Scientist: The target is a NifU C-terminal domain-containing protein, from a family involved in iron-sulfur cluster assembly, and the binder is a nanobody.

The target sequence, possibly just one domain, is: MKERVQEVLNKIRPGLQADGGDVELIDVTEDGVVKVRLQGACGGCPMAQMTLKNGIEKTLKEEIPEVKRVENV

The starting nanobody is: QVQLQQSGGGLVQAGGSLRLSCAASGRTDNVYAMGWFRQAPGKEREFVGGINLVDGSTTYADSVRGRFTISRDDAKATVYLQMNSLKPEDTAVYYCATNEFIVTGGGARMRTIWGQGTQVTVSS

Predicted structure:
């Protein structure tokens, strides 16, 4: 599952990087919790963190139904 | 395009209350959170609080925790900031904001949309 999650995140990252941010995959648990670290412009604002957490979570669930949730660590 | 229209604000005595409103219009299907910010004269804009529009959870800056409350009315696509026990230090221009998160075939983009701002003045 971690490799599939990384592949989906790799599609998202170029757009975030162009805006001065990024997302790093930290871990994927066996029960489907995806732990990420939001970086750069994305990492300092609670509103941006909520938006990215929810948006990435929706994208991952659409691609990988086994994903339960995304956590920003 | 998402547009944010603010209302409320004004002059109030210390200890008083105000409620600010932020109505969203346009395409809101890419909006997952809304936030309140403020900027006092000579200071940087600071986060006041935000709401996760997916799960309803809220977060607040320490300076307003326990005095300010964020709520929403889904039927009106409107988010509110209830400000109680106001202090002169709360005097600022208040902004609501959101991020558009757009996923395309080639990736994702995030863009910040700001309301027009409203002045809140708390007299001693």
């Amino acid at each position: 599952m971690k490799e599939r999650v990384q592949e989906v995140l790799n599609k998202i990252r170029p757009g975030l990087q162009a805006d001065g941010g990024d997302v790093e995959l930290i871990d994927v648990t066996e029960d489907g919790v995806v732990k990420v670290r939001l970086q750069g412009a994305c990492g300092g604002c609670p509103m941006a963190q909520m938006t990215l957490k929810n948006g990435i979570e929706k994208t991952l669930k659409e691609e990988i139904p086994e994903v339960k949730r995304v956590e920003n660590v | 395009q998402v547009q944010l229209q603010q209302s409320g604000g004004g002059l109030v005595q210390a200890g008083g209350s105000l409620r600010l409103s932020c109505a969203a219009s346009g395409r809101t299907d890419n909006v997952y959170a809304m936030g309140w910010f403020r900027q006092a004269p000579g200071k940087e804009r600071e986060f006041v609080g935000g709401i996760n529009l997916v799960d309803g959870s809220t977060t607040y800056a320490d300076s307003v925790r326990g005095r300010f409350t964020i709520s929403r009315d889904d039927a009106k696509a409107t988010v509110y900031l209830q400000m109680n026990s106001l202090k002169p230090e709360d005097t600022a221009v208040y902004y609501c904001a959101t991020n558009e998160f757009i996923v395309t075939g080639g990736g994702a983009r995030m863009r910040t949309i700001w309301g027009q701002g409203t002045q809140v003045t708390v007299s001693s």

With each chain numbered sequentially rather than by an antibody scheme, where is the site?

Colleague: It is mostly helical, covering target residues between Lys11 and Asp19 and between Pro46 and Thr59, plus Cys45 in a loop. Nothing here is measured in a lab: the structures are computed, and each effect is judged from the predicted interface.

Scientist: How does the starting design sit there?

Colleague: Its framework residues Phe37 and Phe47 cover the target's Cys45, Pro46 and Met47. CDR1 and CDR2 lie along target Met50 to Lys58, while CDR3 reaches target Ile12, Met47, Thr51, Leu52 and Gly55. Each trial makes one mutation in the baseline, the best binder so far.

Scientist: What does p.Thr59Val do in CDR2?

Colleague: It comes out about level in the prediction, so the baseline stays. Both side chains rest against target Met50. They are similar in shape, and threonine's hydroxyl seems dispensable here.

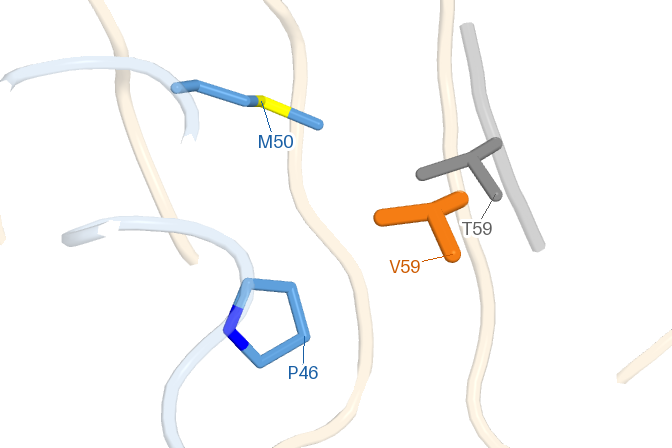
The p.Thr59Val mutation beside target Pro46 and Met50, with the old side chain gray, the new one orange and target residues blue. In every panel, a dashed line is a polar contact in that particular model; the text counts only contacts that most of the models share.

Scientist: And p.Ala108Ser in CDR3?

Colleague: That comes out ahead and becomes the baseline. Serine keeps alanine's contact with target Ile12 and adds a hydrogen bond to its backbone. Binder Val103 also meets Ile12 now, though binder Met110 leaves target Thr51. A small hydroxyl probably anchors the loop without crowding it.

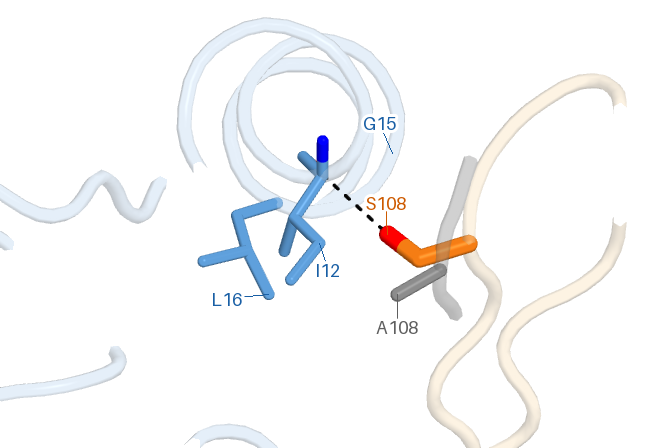
The p.Ala108Ser mutation with target Ile12, Gly15 and Leu16.

Scientist: What about p.Gly106Ser in the same loop?

Colleague: The prediction is essentially unchanged, and glycine stays. Neither residue holds a steady contact with the target. A hydrogen bond appears between binder Asn99 and target Thr51, without evident benefit.

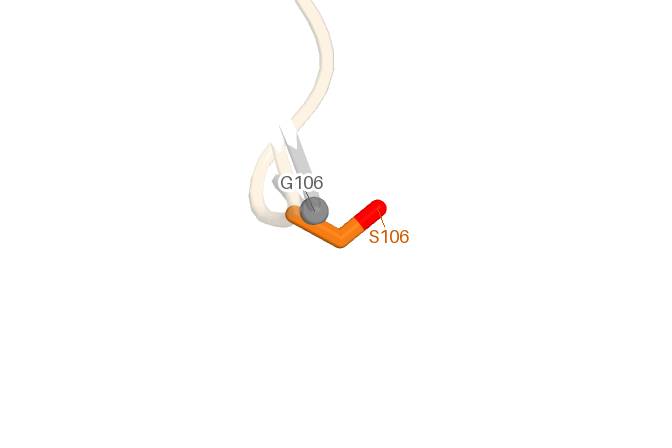
The p.Gly106Ser mutation, with no target residue near enough to draw.

Scientist: How does p.Ser108Leu fare?

Colleague: It falls far behind. Leucine still touches target Ile12, but its side chain cannot make the hydrogen bond. Binder Val103 loses Ile12 too, and binder Tyr32 loses target Lys58. New bonds to target Asp19, a salt bridge from binder Arg109 and a backbone hydrogen bond from Met110, suggest a shifted loop and do not compensate.

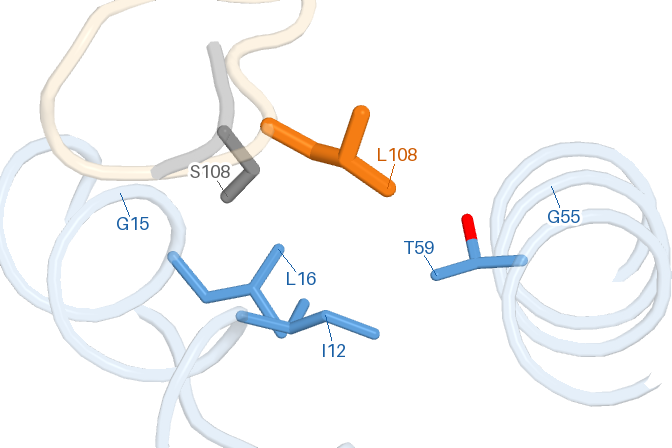
The p.Ser108Leu mutation with target Ile12, Gly15, Leu16, Gly55 and Thr59.

Scientist: What happens with p.Gly35His in CDR1?

Colleague: It comes out far behind in the prediction. Glycine only grazes target Met47, and with histidine the binder cannot be placed reliably. The ring may fill space that Met47 needs.

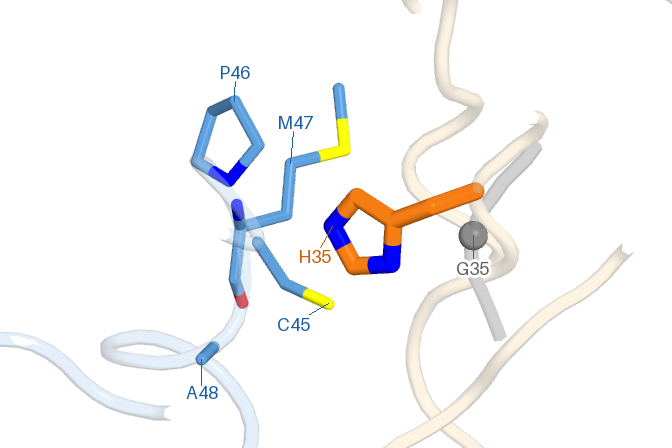
The p.Gly35His mutation with target Cys45, Pro46, Met47 and Ala48.

Scientist: And p.Gly35Asn?

Colleague: Far behind as well, again with no trustworthy arrangement of the complex. Since even this smaller side chain fares badly, glycine's value may be the room it leaves for target Met47.

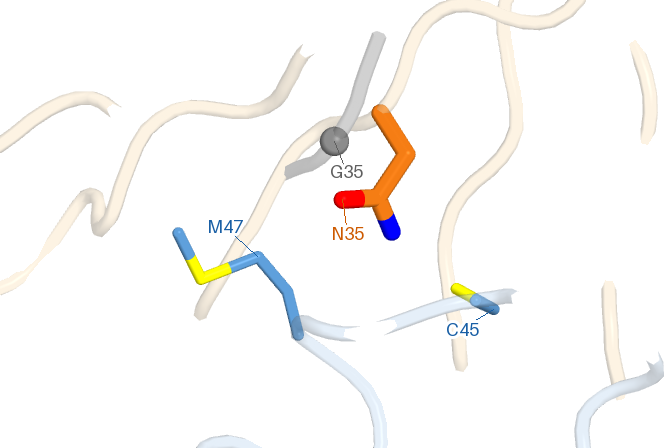
The p.Gly35Asn mutation with target Cys45 and Met47.

Scientist: What does p.Asn99Trp do in CDR3?

Colleague: The prediction puts it far behind. In the baseline, asparagine lies against target Thr51 and hydrogen-bonds to the backbone of Ala48. Tryptophan touches both, plus Cys45 and Met47, but loses that bond. Despite some gains elsewhere, binder Tyr32, Ala33 and Phe37 lose target Lys58, Met50 and Met47 respectively, so its bulk seems to disturb the surrounding fit.

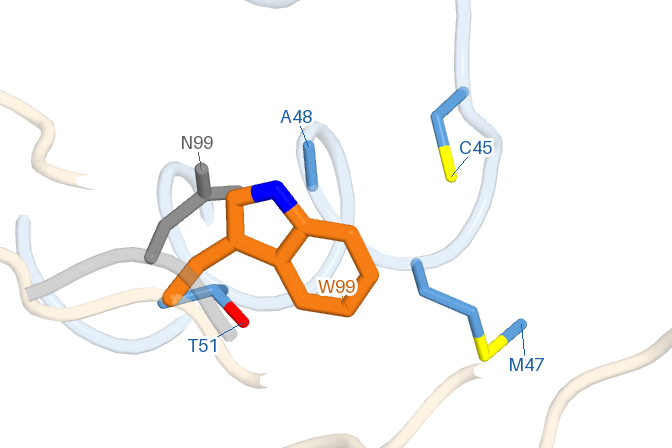
The p.Asn99Trp mutation with target Cys45, Met47, Ala48 and Thr51.

Scientist: How about p.Thr59Tyr?

Colleague: It comes out behind. Threonine only brushes target Met50 in this baseline, and tyrosine makes fuller contact, so the contacts don't explain the setback. Given the valine result, a compact side chain may simply suit the position.

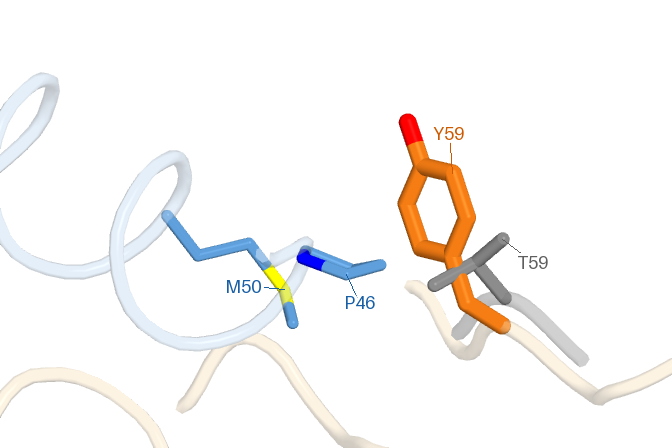
The p.Thr59Tyr mutation with target Pro46 and Met50.

Scientist: And p.Ala33Gln in CDR1?

Colleague: That lands far behind. Alanine's methyl group sits against target Met50, while glutamine leaves the binding arrangement uncertain. A longer, polar side chain probably fits poorly against this nonpolar neighbour.

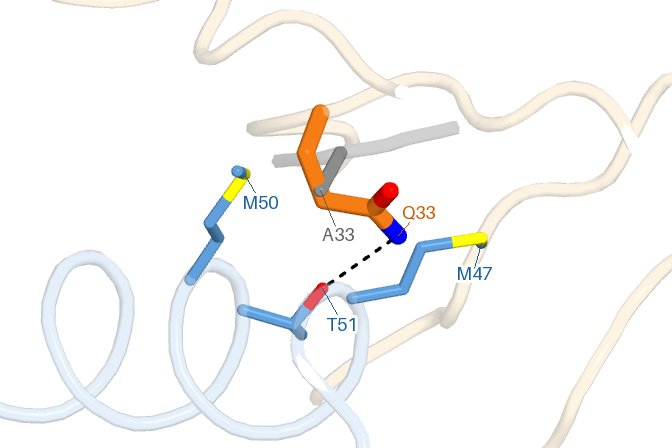
The p.Ala33Gln mutation with target Met47, Met50 and Thr51.

Scientist: What comes of p.Phe101Trp in CDR3?

Colleague: It trails far behind the baseline. Phenylalanine spans target Ile12, Thr51, Leu52, Gly55 and Ile56, a largely hydrophobic patch, and tryptophan keeps only the last three. Binder Asn99's backbone-directed hydrogen bond also goes, as do the contacts of binder Val103 with target Ile12 and binder Tyr32 with target Lys58. The larger ring apparently cannot settle in the same way.

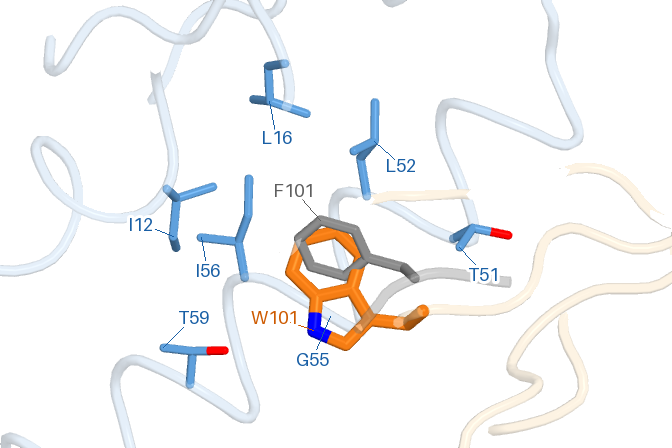
The p.Phe101Trp mutation with target Ile12, Leu16, Thr51, Leu52, Gly55, Ile56 and Thr59.

Scientist: And p.Ala97Val, at the base of that loop?

Colleague: Valine comes out behind. Like alanine, it touches target Met47, but binder Phe37 loses both Cys45 and Met47, while binder Phe47 picks up Met47. The extra methyl groups may nudge the methionine out of place.

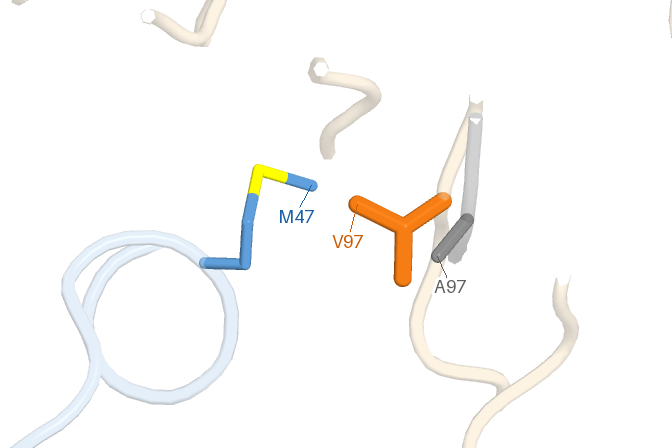
The p.Ala97Val mutation with target Met47.

Scientist: What does p.Val54His do in CDR2?

Colleague: It ends up far behind in the prediction. Valine rests on the target's Asn54. Histidine gives no dependable model of the complex, so a poor fit for its larger, polar ring is only a guess.

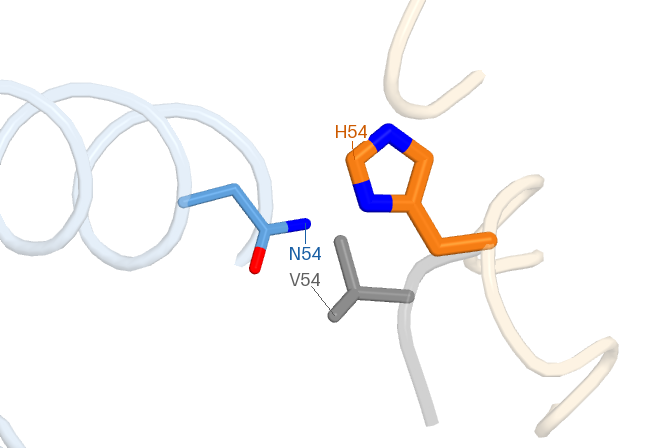
The p.Val54His mutation with target Asn54.

Scientist: What about p.Ser108Arg?

Colleague: It drops far behind. Where serine bonds to the backbone of target Ile12, arginine yields no reliable placement of the binder. It can donate hydrogen bonds, but is probably too long for this spot.

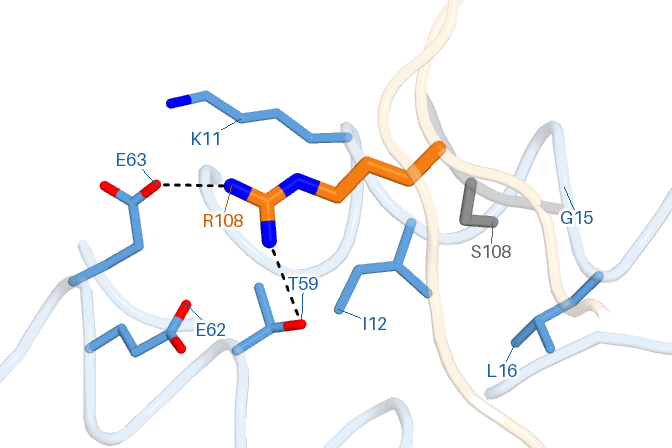
The p.Ser108Arg mutation with target Lys11, Ile12, Gly15, Leu16, Thr59, Glu62 and Glu63.

Scientist: And p.Ser108Ile?

Colleague: Behind, though by less than leucine or arginine. Isoleucine touches target Ile12 without the hydrogen bond. Binder Val103 loses Ile12, and binder Asn99 loses its bond to target Ala48. These variants all suggest that the position needs to be small and benefits from a hydroxyl.

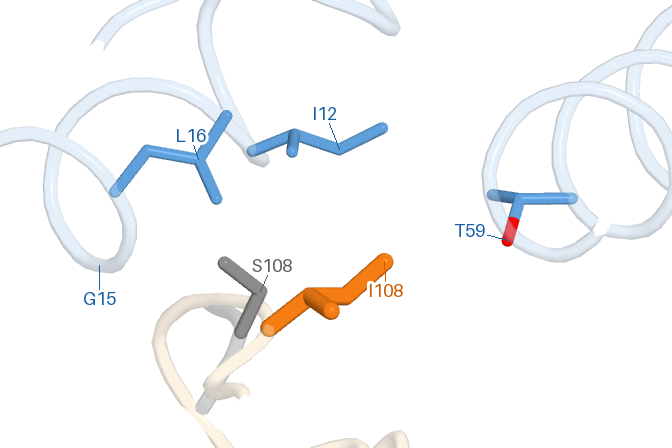
The p.Ser108Ile mutation with target Ile12, Gly15, Leu16 and Thr59.

Scientist: How does p.Met110Ser fare in CDR3?

Colleague: The prediction places it far behind. Methionine's contact with target Leu52 gives way to a hydrogen bond with Asp19, and binder Val103 leaves target Ile12. The polar bond seems a poor replacement for hydrophobic packing.

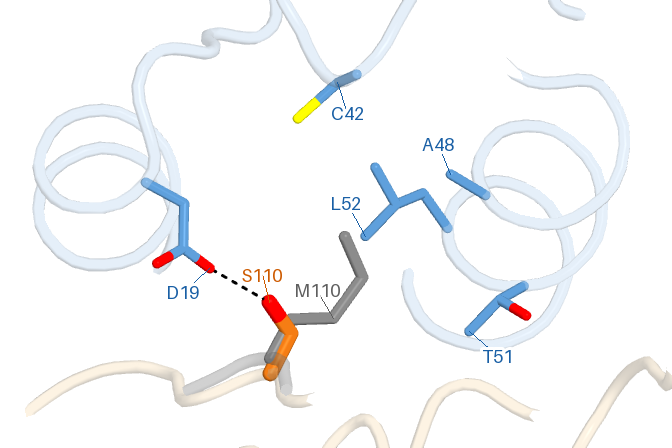
The p.Met110Ser mutation with target Asp19, Cys42, Ala48, Thr51 and Leu52.

Scientist: And p.Val54Asp?

Colleague: That comes out far behind. Valine's contact with target Asn54 is gone, and aspartate sits near target Glu57, where the negative charges likely repel. Binder Phe37 also loses target Cys45. Together with histidine, this points to a compact, nonpolar residue here.

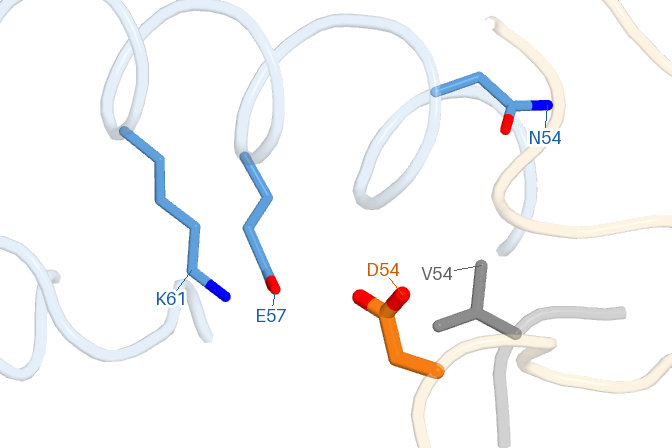
The p.Val54Asp mutation with target Asn54, Glu57 and Lys61.

Scientist: What happens with p.Asn99Lys?

Colleague: It finishes behind the baseline. Lysine touches target Ala48 and Thr51, and binder Met110 reaches target Asp19, but the hydrogen bond to the Ala48 backbone disappears. Tryptophan loses it too, so asparagine's short amide probably matters.

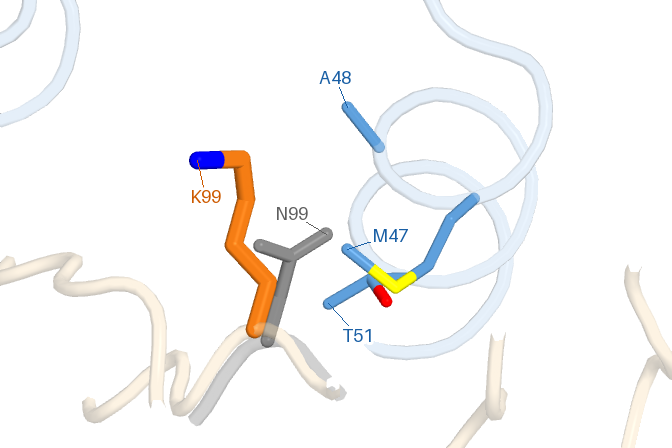
The p.Asn99Lys mutation with target Met47, Ala48 and Thr51.

Scientist: What about p.Asn52Asp in CDR2?

Colleague: It comes out ahead in the prediction and is carried forward. Aspartate keeps asparagine's contact with target Met50 and its hydrogen bond to Asn54, and adds a salt bridge with target Lys53. The likely advantage is a complementary charge with almost no change of shape.

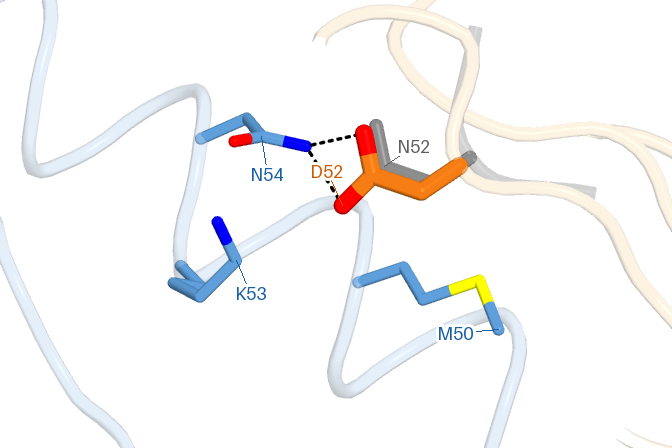
The p.Asn52Asp mutation with target Met50, Lys53 and Asn54.

Scientist: And p.Asn30Gly in CDR1?

Colleague: Glycine comes out ahead and joins the baseline. Neither residue touches the target steadily. Elsewhere, binder Phe101 and Met110 gain contact with target Ile56 and Ala48 respectively, while binder Thr59 leaves target Met50 and binder Asp52 loses its salt bridge. Glycine may let the loop relax, but the contacts give no direct explanation.

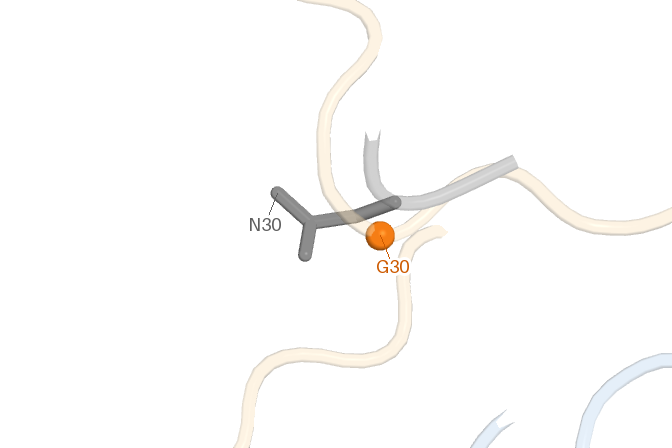
The p.Asn30Gly mutation, with no target residue near enough to draw.

Scientist: Which design is best overall?

Colleague: The one combining p.Ala108Ser, p.Asn52Asp and p.Asn30Gly. It comes out far ahead of the start, with a confidently predicted interface, though real binding is untested.

Its sequence is: QVQLQQSGGGLVQAGGSLRLSCAASGRTDGVYAMGWFRQAPGKEREFVGGIDLVDGSTTYADSVRGRFTISRDDAKATVYLQMNSLKPEDTAVYYCATNEFIVTGGGSRMRTIWGQGTQVTVSS

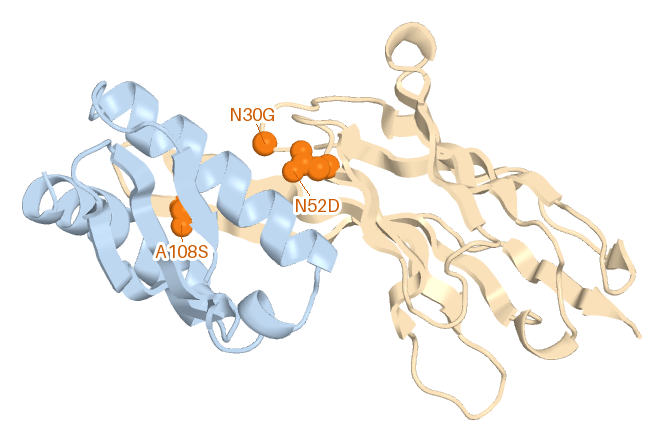
The final complex, with the target pale blue, the binder pale orange and side chains that differ from the start as orange spheres.

Scientist: So what does this target want from a binder?

Colleague: The predictions favor hydrophobic cover of the target's Ile12, Leu52 and Ile56, supplied between them by binder Phe101, Val103 and Met110. They favor short polar side chains at binder Ser108 and Asn99, bonding to the target backbone at Ile12 and Ala48. Binder Asp52 suits the area around target Asn54, although its salt bridge does not persist, and glycine is preferred at binder position 30.

Around target Met47 and Met50, they favor keeping binder Ala33, Gly35 and Ala97 small. Binder Tyr32, Phe37 and Phe47 also carry the interface, but no trial varies them. Binder positions 54 and 59 suit compact side chains, nonpolar at 54.

They disfavor extra bulk at binder positions 99, 101 and 108, a negative charge near target Glu57, and trading hydrophobic packing or a hydrogen bond to the target backbone for new contacts elsewhere.